# Fitting a nanobody to a helix and loop on a tail terminator

This site on the tail terminator protein posed a mixed chemical problem: a helix displaying threonine, histidine and glutamate lay beside loops rich in proline and valine. A nanobody had to satisfy polar groups while covering the nonpolar surface next door. All structures and binding outcomes here came from computed models of the complex, not from measurement.

Target: MKPPDLHTLVAHHLAELLGVPVVSTRPEGETAPSKFVRIISTGGAGRYGRVFQGIQLTISSYAGSAATARDLAMQVDEAMNGLPVSPLPVSKVTGNTPSDDPDPQTDQARYSATYQLTTLIS

Starting nanobody: QVQLQESGGGLVQAGGSLRLSCAASGQTFSIKDMGWFRQAPGKEREFVALISWDLGTTYYADSVQGRFTISRDNAETTVYLQMNSLKPEDTAVYYCAASLAYLGRDPGYIDYWGQGTQVTVSS

Folding the sequences together gives this model.
Amino acid sequence: MKPPDLHTLVAHHLAELLGVPVVSTRPEGETAPSKFVRIISTGGAGRYGRVFQGIQLTISSYAGSAATARDLAMQVDEAMNGLPVSPLPVSKVTGNTPSDDPDPQTDQARYSATYQLTTLIS
Amino acid sequence: QVQLQESGGGLVQAGGSLRLSCAASGQTFSIKDMGWFRQAPGKEREFVALISWDLGTTYYADSVQGRFTISRDNAETTVYLQMNSLKPEDTAVYYCAASLAYLGRDPGYIDYWGQGTQVTVSS
Repeated sequence: MKPPDLHTLVAHHLAELLGVPVVSTRPEGETAPSKFVRIISTGGAGRYGRVFQGIQLTISSYAGSAATARDLAMQVDEAMNGLPVSPLPVSKVTGNTPSDDPDPQTDQARYSATYQLTTLIS
Repeated sequence: QVQLQESGGGLVQAGGSLRLSCAASGQTFSIKDMGWFRQAPGKEREFVALISWDLGTTYYADSVQGRFTISRDNAETTVYLQMNSLKPEDTAVYYCAASLAYLGRDPGYIDYWGQGTQVTVSS
């Protein structure tokens, strides 16, 4: 079994810290939560310097209203910018300010941001 | 679709031990977290323990911390709950739970439930 990738580590970290479900695929159906975070790996710089890896995560915060989605997105942003001082193997994080990004398929309230993470490759 | 089957429930004296098992079958590759909840008569279903499948990280309700241990068997897609130092207040139906989301310490969303197994702790 290979070690979990950074996407998995960040997803688990956010779920633990924020107390909301973190998913890769949007939950559907009548029992689906209205408040959750979705993480998608969207690329990254790849390996450089033989010891570093850059990855890119797009993180969307869903809630019952735009105001609540923005509040959740700001908590995510604080958690993401805190990763370099966390136990996770992340040395650098950069990203944009979360922005209003309603889900085009469901019209659910959503705020999104994209983060570039740098980690050491062991 | 995932099916969950609990086993190992029964009657035990206070201070005793019991081990519950939950086997998952079907499309189990999508499971992120598995765990246990319980429901005593007249009460709401409450969280007991959770294990992150990929990371092996465990979480426990305060009422069972130090007495219960959750573990997993990756080869069989099975989770176990070892219950030690049982008390009459642990009497409940215990439900296996599985989620396709990462839940952390606050499991508010469960995709699949088992049918439950009765645990009765006599004084």

Numbering is sequential along each chain, not an antibody scheme. All substitutions were in the nanobody, and "the parent" means the best design up to that point.

## CDR3 and the proline-rich loops

Design 1 combined p.Tyr59Asp + p.Leu103Tyr + p.Asp106Asn + p.Tyr109Lys. Tyr59 had hydrogen-bonded to target His12 and Glu16, while the other three covered target Gly19, Pro21, Ala32 and Pro33. Predicted affinity fell sharply, and no reliable binding mode emerged. Placing aspartate near a glutamate and lysine against prolines may both have hurt.

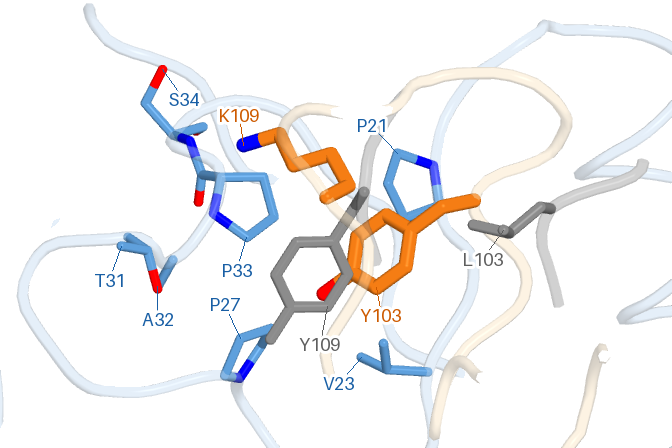
p.Tyr109Lys and p.Leu103Tyr overlaid on the parent's pose near target Pro21 and Pro33, with old side chains gray, new ones orange and target residues blue. The close-ups each come from a single predicted structure, whose polar contacts are dashed; some don't hold up in repeat predictions, and the text doesn't count them.

Design 2, p.Ala101Leu + p.Tyr109Gly, changed two residues resting against target Pro21, with Tyr109 also reaching Ala32 and Pro33. A large decrease in predicted affinity followed, leaving the nanobody's placement uncertain. Glycine removed a broad packing surface, and leucine may have crowded the alanine's space.

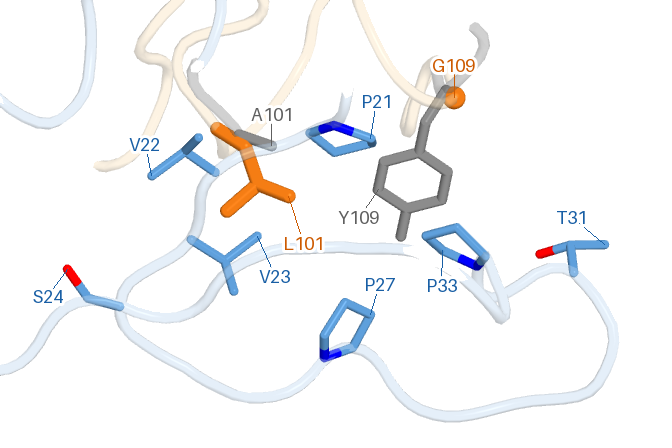
p.Tyr109Gly and p.Ala101Leu overlaid on the parent's pose near target Pro21 and Pro33.

## The helix face and its surroundings

Design 3 carried p.Leu55Ile + p.Asp106Asn. Leu55 had touched target Thr8, Leu9 and His12, and Asp106 target Gly19. Predicted affinity rose, making this the parent. Ile55 retained Thr8, Asn106 retained Gly19, and binder Ser52 gained a hydrogen bond to target His12. That bond may have helped, but neither substitution was tested alone.

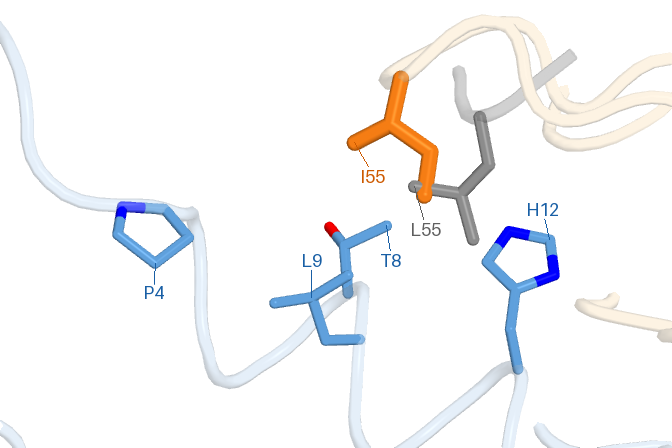
p.Leu55Ile beside target Thr8, Leu9 and His12.

Design 4 introduced p.Ile55Leu + p.Tyr59Phe + p.Tyr102Lys + p.Tyr109His. On the target, Ile55 had met Thr8, Tyr59 had grazed His12 and Glu16, Tyr102 had covered Thr8, Ala11, His12 and Val22, and Tyr109 had met Pro21 and Pro33. Predicted affinity fell steeply, with no dependable pose. Putting a charge into Tyr102's largely nonpolar seat was one plausible cost.

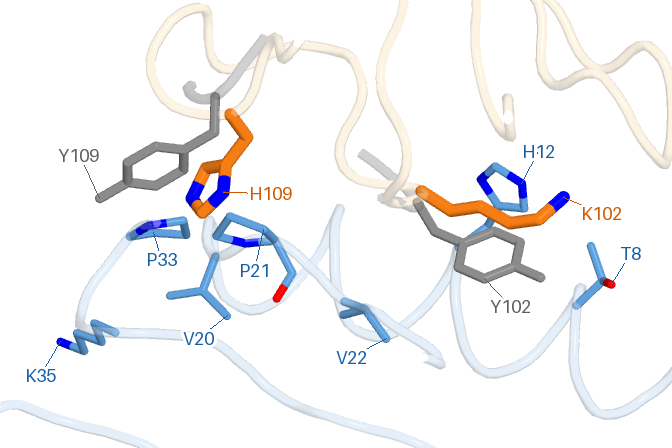
p.Tyr102Lys and p.Tyr109His overlaid on the parent's pose near target His12, Val22 and Pro33.

Design 5 was p.Ile31Thr + p.Asp33Ala + p.Asp54Glu + p.Arg105Lys. Ile31 had lacked lasting contacts, Asp33 and Asp54 had brushed target His12 and Thr8 respectively, and Arg105 had formed a salt bridge with target Glu16. Predicted affinity increased, and all four were kept. Glu54 settled against target Thr8 and Ile55 reached target Pro4, although the salt bridge and Ser52's hydrogen bond disappeared. The added packing perhaps outweighed those losses.

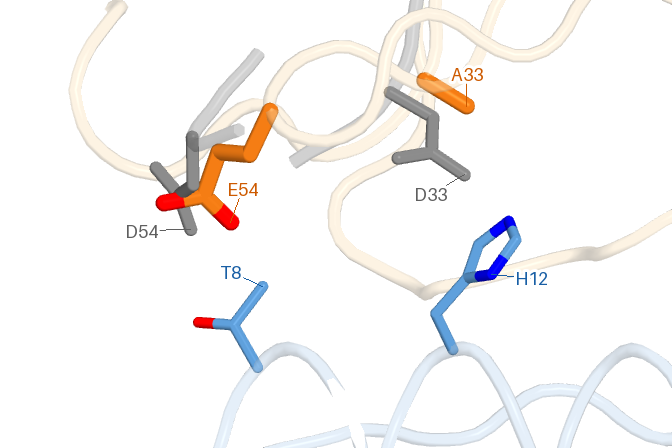
p.Asp54Glu and p.Asp33Ala with target Thr8 and His12.

Design 6 made p.Ser52Thr + p.Tyr59His + p.Gly104Leu + p.Asn106Asp. Tyr59 had hydrogen-bonded to target His12 and Glu16, Ser52 and Gly104 had skimmed the helix, and Asn106 had met target Gly19. Predicted affinity decreased greatly, and the complex could not be modelled convincingly. Histidine may have been too short to replace tyrosine's hydroxyl, or leucine too bulky at 104.

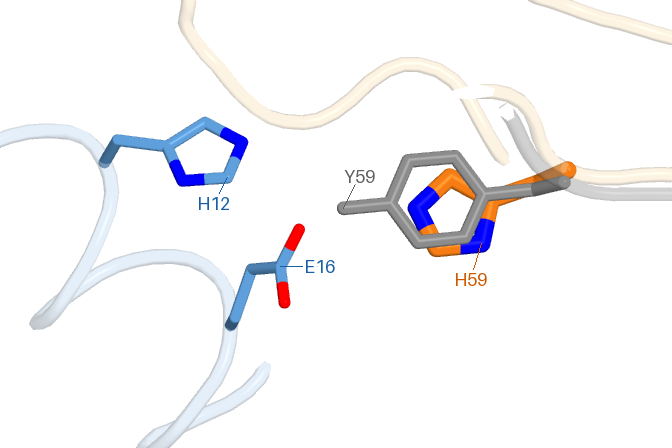
p.Tyr59His facing target His12 and Glu16.

## The CDR3 loop and its neighbors

In design 7, p.Pro107Gly + p.Asp111Asn replaced two residues without persistent target contacts. Predicted affinity rose, and this became the parent. Gly107 only grazed target Gly19, Asn111 stayed clear, and Asn106 lost its packing there. In CDR2, Ile55 gained target Leu9 and Thr57 gained target His12. Local contacts did not explain the gain, though a freer loop may have let the nanobody settle better.

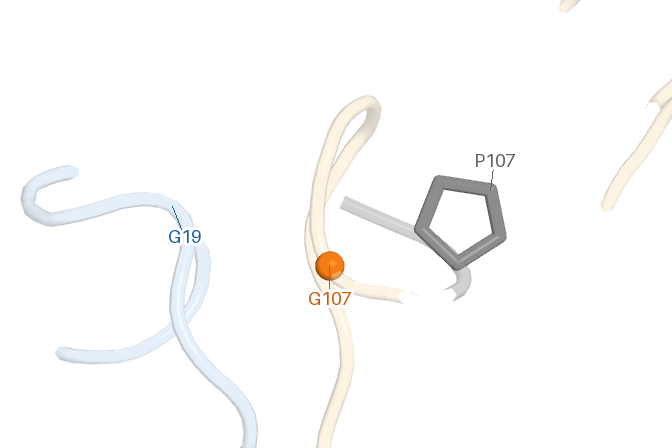
p.Pro107Gly near target Gly19, with the old binder overlaid on the new pose.

Design 8 combined p.Ser52Gln + p.Tyr102Gln + p.Leu103Gly + p.Tyr109His. Ser52 had brushed target His12, Tyr102 had hydrogen-bonded to target Thr8 while spanning helix and loop, and Leu103 and Tyr109 had shared target Pro21. The fall in predicted affinity was large. No trustworthy pose remained, plausibly because so much nonpolar surface was removed.

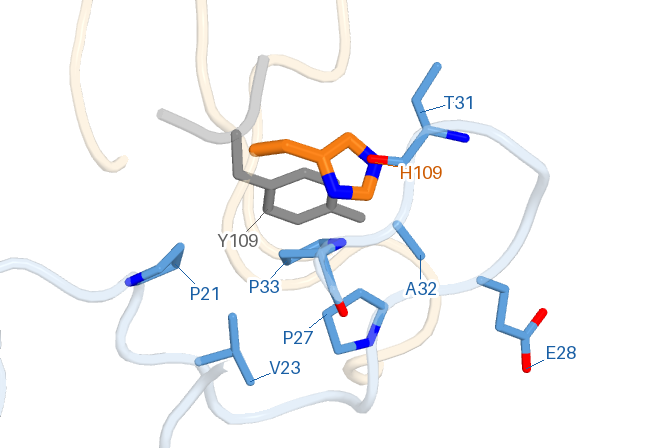
p.Tyr109His overlaid on the parent's pose near target Pro21, Pro27 and Pro33.

Design 9 carried p.Ile55Gly + p.Ala101Leu + p.Leu103Phe + p.Tyr109Gln. Ile55 had lain against target Thr8, Leu9 and His12, and the others had surrounded target Pro21. Predicted affinity fell far below the parent's, without a clear docking arrangement. Packing was probably disturbed at both ends of the site.

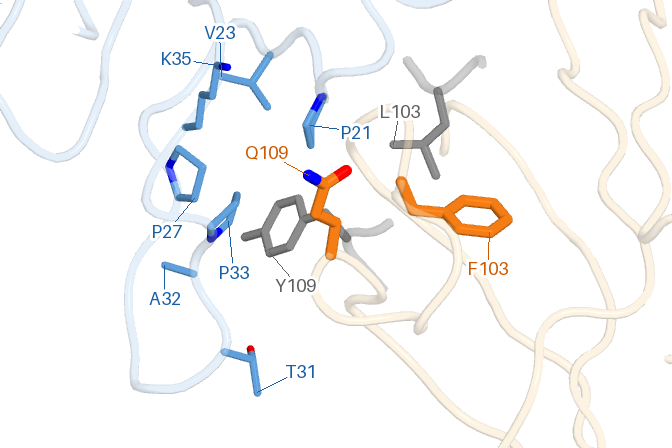
p.Tyr109Gln and p.Leu103Phe overlaid on the parent's pose near target Pro21 and Pro33.

## Where helix meets loop

Design 10, p.Tyr59Met + p.Tyr102Leu, replaced the tyrosine bonded to target His12 and Glu16 and the one bonded to target Thr8. Predicted affinity decreased sharply, and the pose was unresolved. Both replacements were hydrophobic, suggesting that at least one position needed a ring or hydroxyl as well.

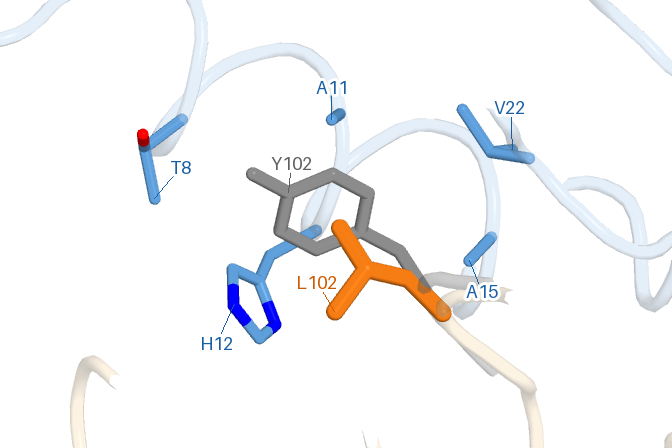
p.Tyr102Leu among target Thr8, Ala11, His12 and Val22.

Design 11 introduced p.Glu54Pro + p.Leu103Ile + p.Gly104Ser + p.Tyr109Met. On the target, Glu54 had touched Thr8, Leu103 Pro21, and Tyr109 Pro21, Pro27 and Pro33, while Gly104 had skimmed Ala15 and Glu16. Predicted affinity fell. The replacements kept those partners, and Thr57 gained a hydrogen bond to target His12, but Tyr59 lost its own and Ile55 left target Thr8. The cost may have come from this CDR2 rearrangement.

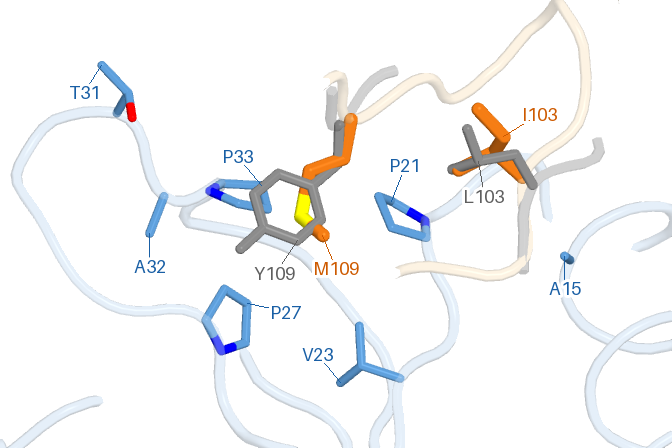
p.Tyr109Met and p.Leu103Ile beside target Pro21, Pro27 and Pro33.

In design 12, p.Ile55Asn + p.Tyr102Asp altered two residues that had both leaned on target Thr8 and His12. Predicted affinity fell heavily, with no credible placement. Small polar groups probably could not repay the cost of shedding water where larger side chains had packed.

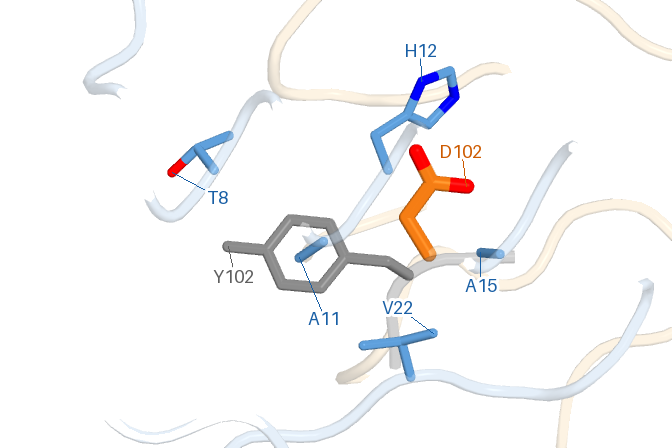
p.Tyr102Asp overlaid on the parent's pose near target Thr8, Ala11 and Val22.

## Aromatic contacts across the site

Design 13 was p.Ile55Thr + p.Tyr59Lys + p.Ala101Tyr + p.Tyr109Trp. The first two positions had engaged the target helix around His12, and the others target Pro21. Predicted affinity decreased greatly. Lys59 formed a salt bridge with target Glu16 and both new rings found loop contacts, but the pose shifted, pulling Thr57 off target His12 and Leu103 off Pro21. The extra bulk may have displaced the nanobody.

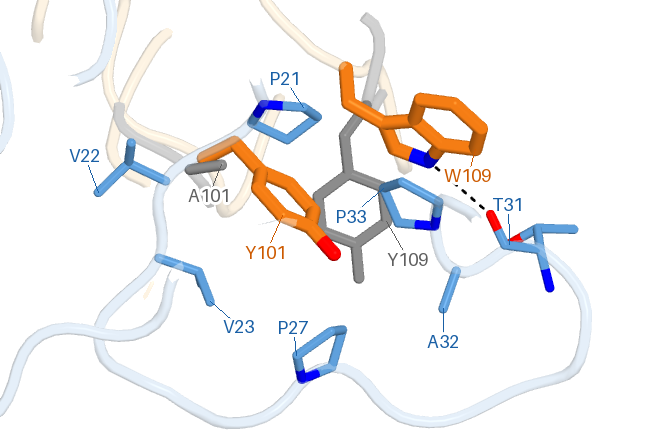
p.Tyr109Trp and p.Ala101Tyr with target Pro21, Thr31 and Pro33.

Design 14 made p.Tyr102Met + p.Tyr109Phe. Tyr102 had contacted target Thr8, Ala11, His12 and Val22, and Tyr109 the loop prolines. The result was a decrease in predicted affinity. Phe109 still covered the prolines and Met102 kept the backbone hydrogen bond to target Val22, but position 102 lost Thr8 and Ile55 lost target Leu9. A looser hold on the helix seemed the likelier cause.

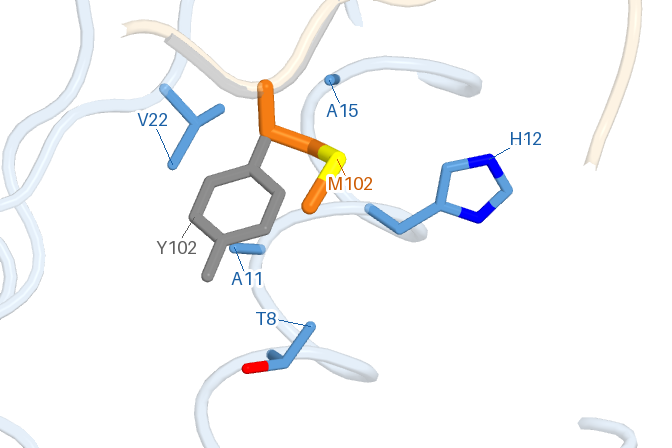
p.Tyr102Met among target Thr8, Ala11, Ala15 and Val22.

Design 15 combined p.Ser52Asn + p.Tyr59Val + p.Tyr102Phe + p.Tyr109Phe. Ser52 had grazed target His12, Tyr59 and Tyr102 had hydrogen-bonded to the helix, and Tyr109 had covered the prolines. Predicted affinity fell steeply. Both phenylalanines preserved their packing, and Asn52 and Thr57 bonded to His12. However, Val59 scarcely reached target Glu16 and Phe102 could not hydrogen-bond to target Thr8, suggesting that the new bonds were poor substitutes for the old.

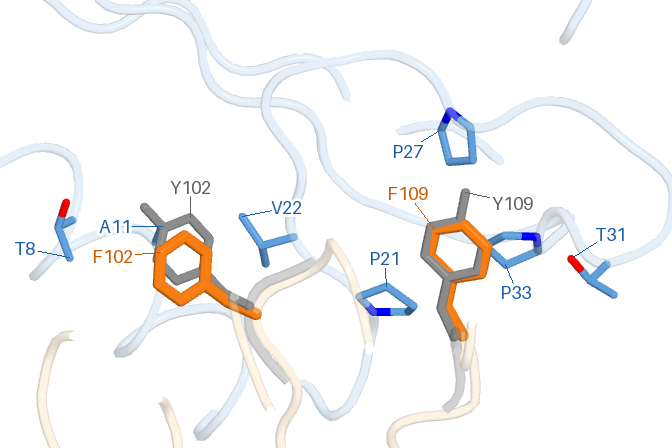
p.Tyr102Phe and p.Tyr109Phe with target Thr8, Val22 and Pro33.

Design 16 carried p.Tyr59Ala + p.Tyr102Val + p.Gly104Asn + p.Gly107Thr. Both tyrosines had engaged target His12, while the glycines had lightly touched target Ala15, Glu16 and Gly19. Predicted affinity decreased by a wide margin. Asn104 bonded to the helix backbone and Thr107 lay along target Gly19 to Pro21, but Ala59 lost contact, and Ile55 and Thr57 lost helix packing. The additions apparently could not offset these losses.

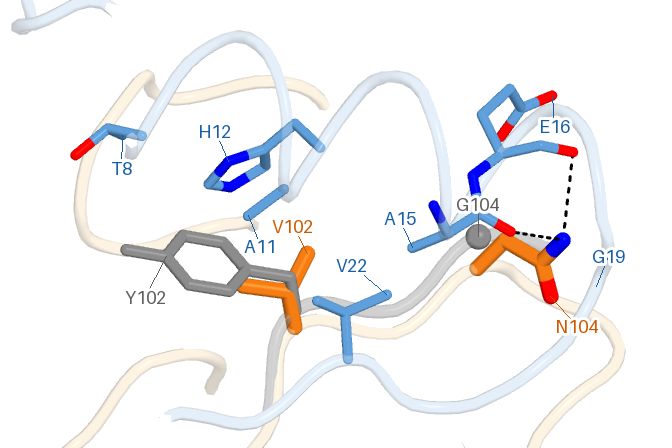
p.Tyr102Val and p.Gly104Asn near target His12, Ala15, Glu16 and Val22.

## The whole interface

Design 7 was best overall, carrying p.Ile31Thr + p.Asp33Ala + p.Asp54Glu + p.Leu55Ile + p.Arg105Lys + p.Asp106Asn + p.Pro107Gly + p.Asp111Asn. Its predicted affinity had risen far above the start's, though the modelled interface was only moderately confident.

Final nanobody: QVQLQESGGGLVQAGGSLRLSCAASGQTFSTKAMGWFRQAPGKEREFVALISWEIGTTYYADSVQGRFTISRDNAETTVYLQMNSLKPEDTAVYYCAASLAYLGKNGGYINYWGQGTQVTVSS

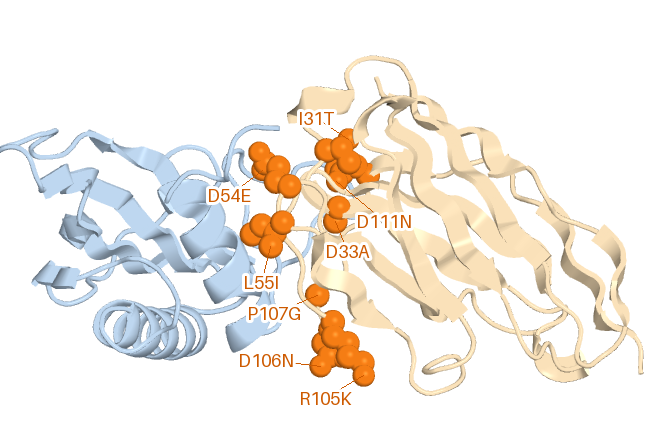
The final complex, with the target pale blue, the binder pale orange and side chains differing from the start as orange spheres.

The predictions favored three binder tyrosines: Tyr59 hydrogen-bonding to target His12 and Glu16, Tyr102 bridging target Thr8 and Val22, and Tyr109 covering target Pro21, Pro27 and Pro33. Every design replacing any of them lost predicted affinity, although none was changed alone. Around them, the models preferred Glu54, Ile55 and Thr57 against the helix, with small Ala101 and aliphatic Leu103 against target Pro21.

Predicted gains came from grouped conservative or peripheral substitutions, including glycine at 107. The models argued against charged or small replacements for the tyrosines, against combinations adding bulk at 101 or 104, and against gaining loop contacts at the expense of the helix.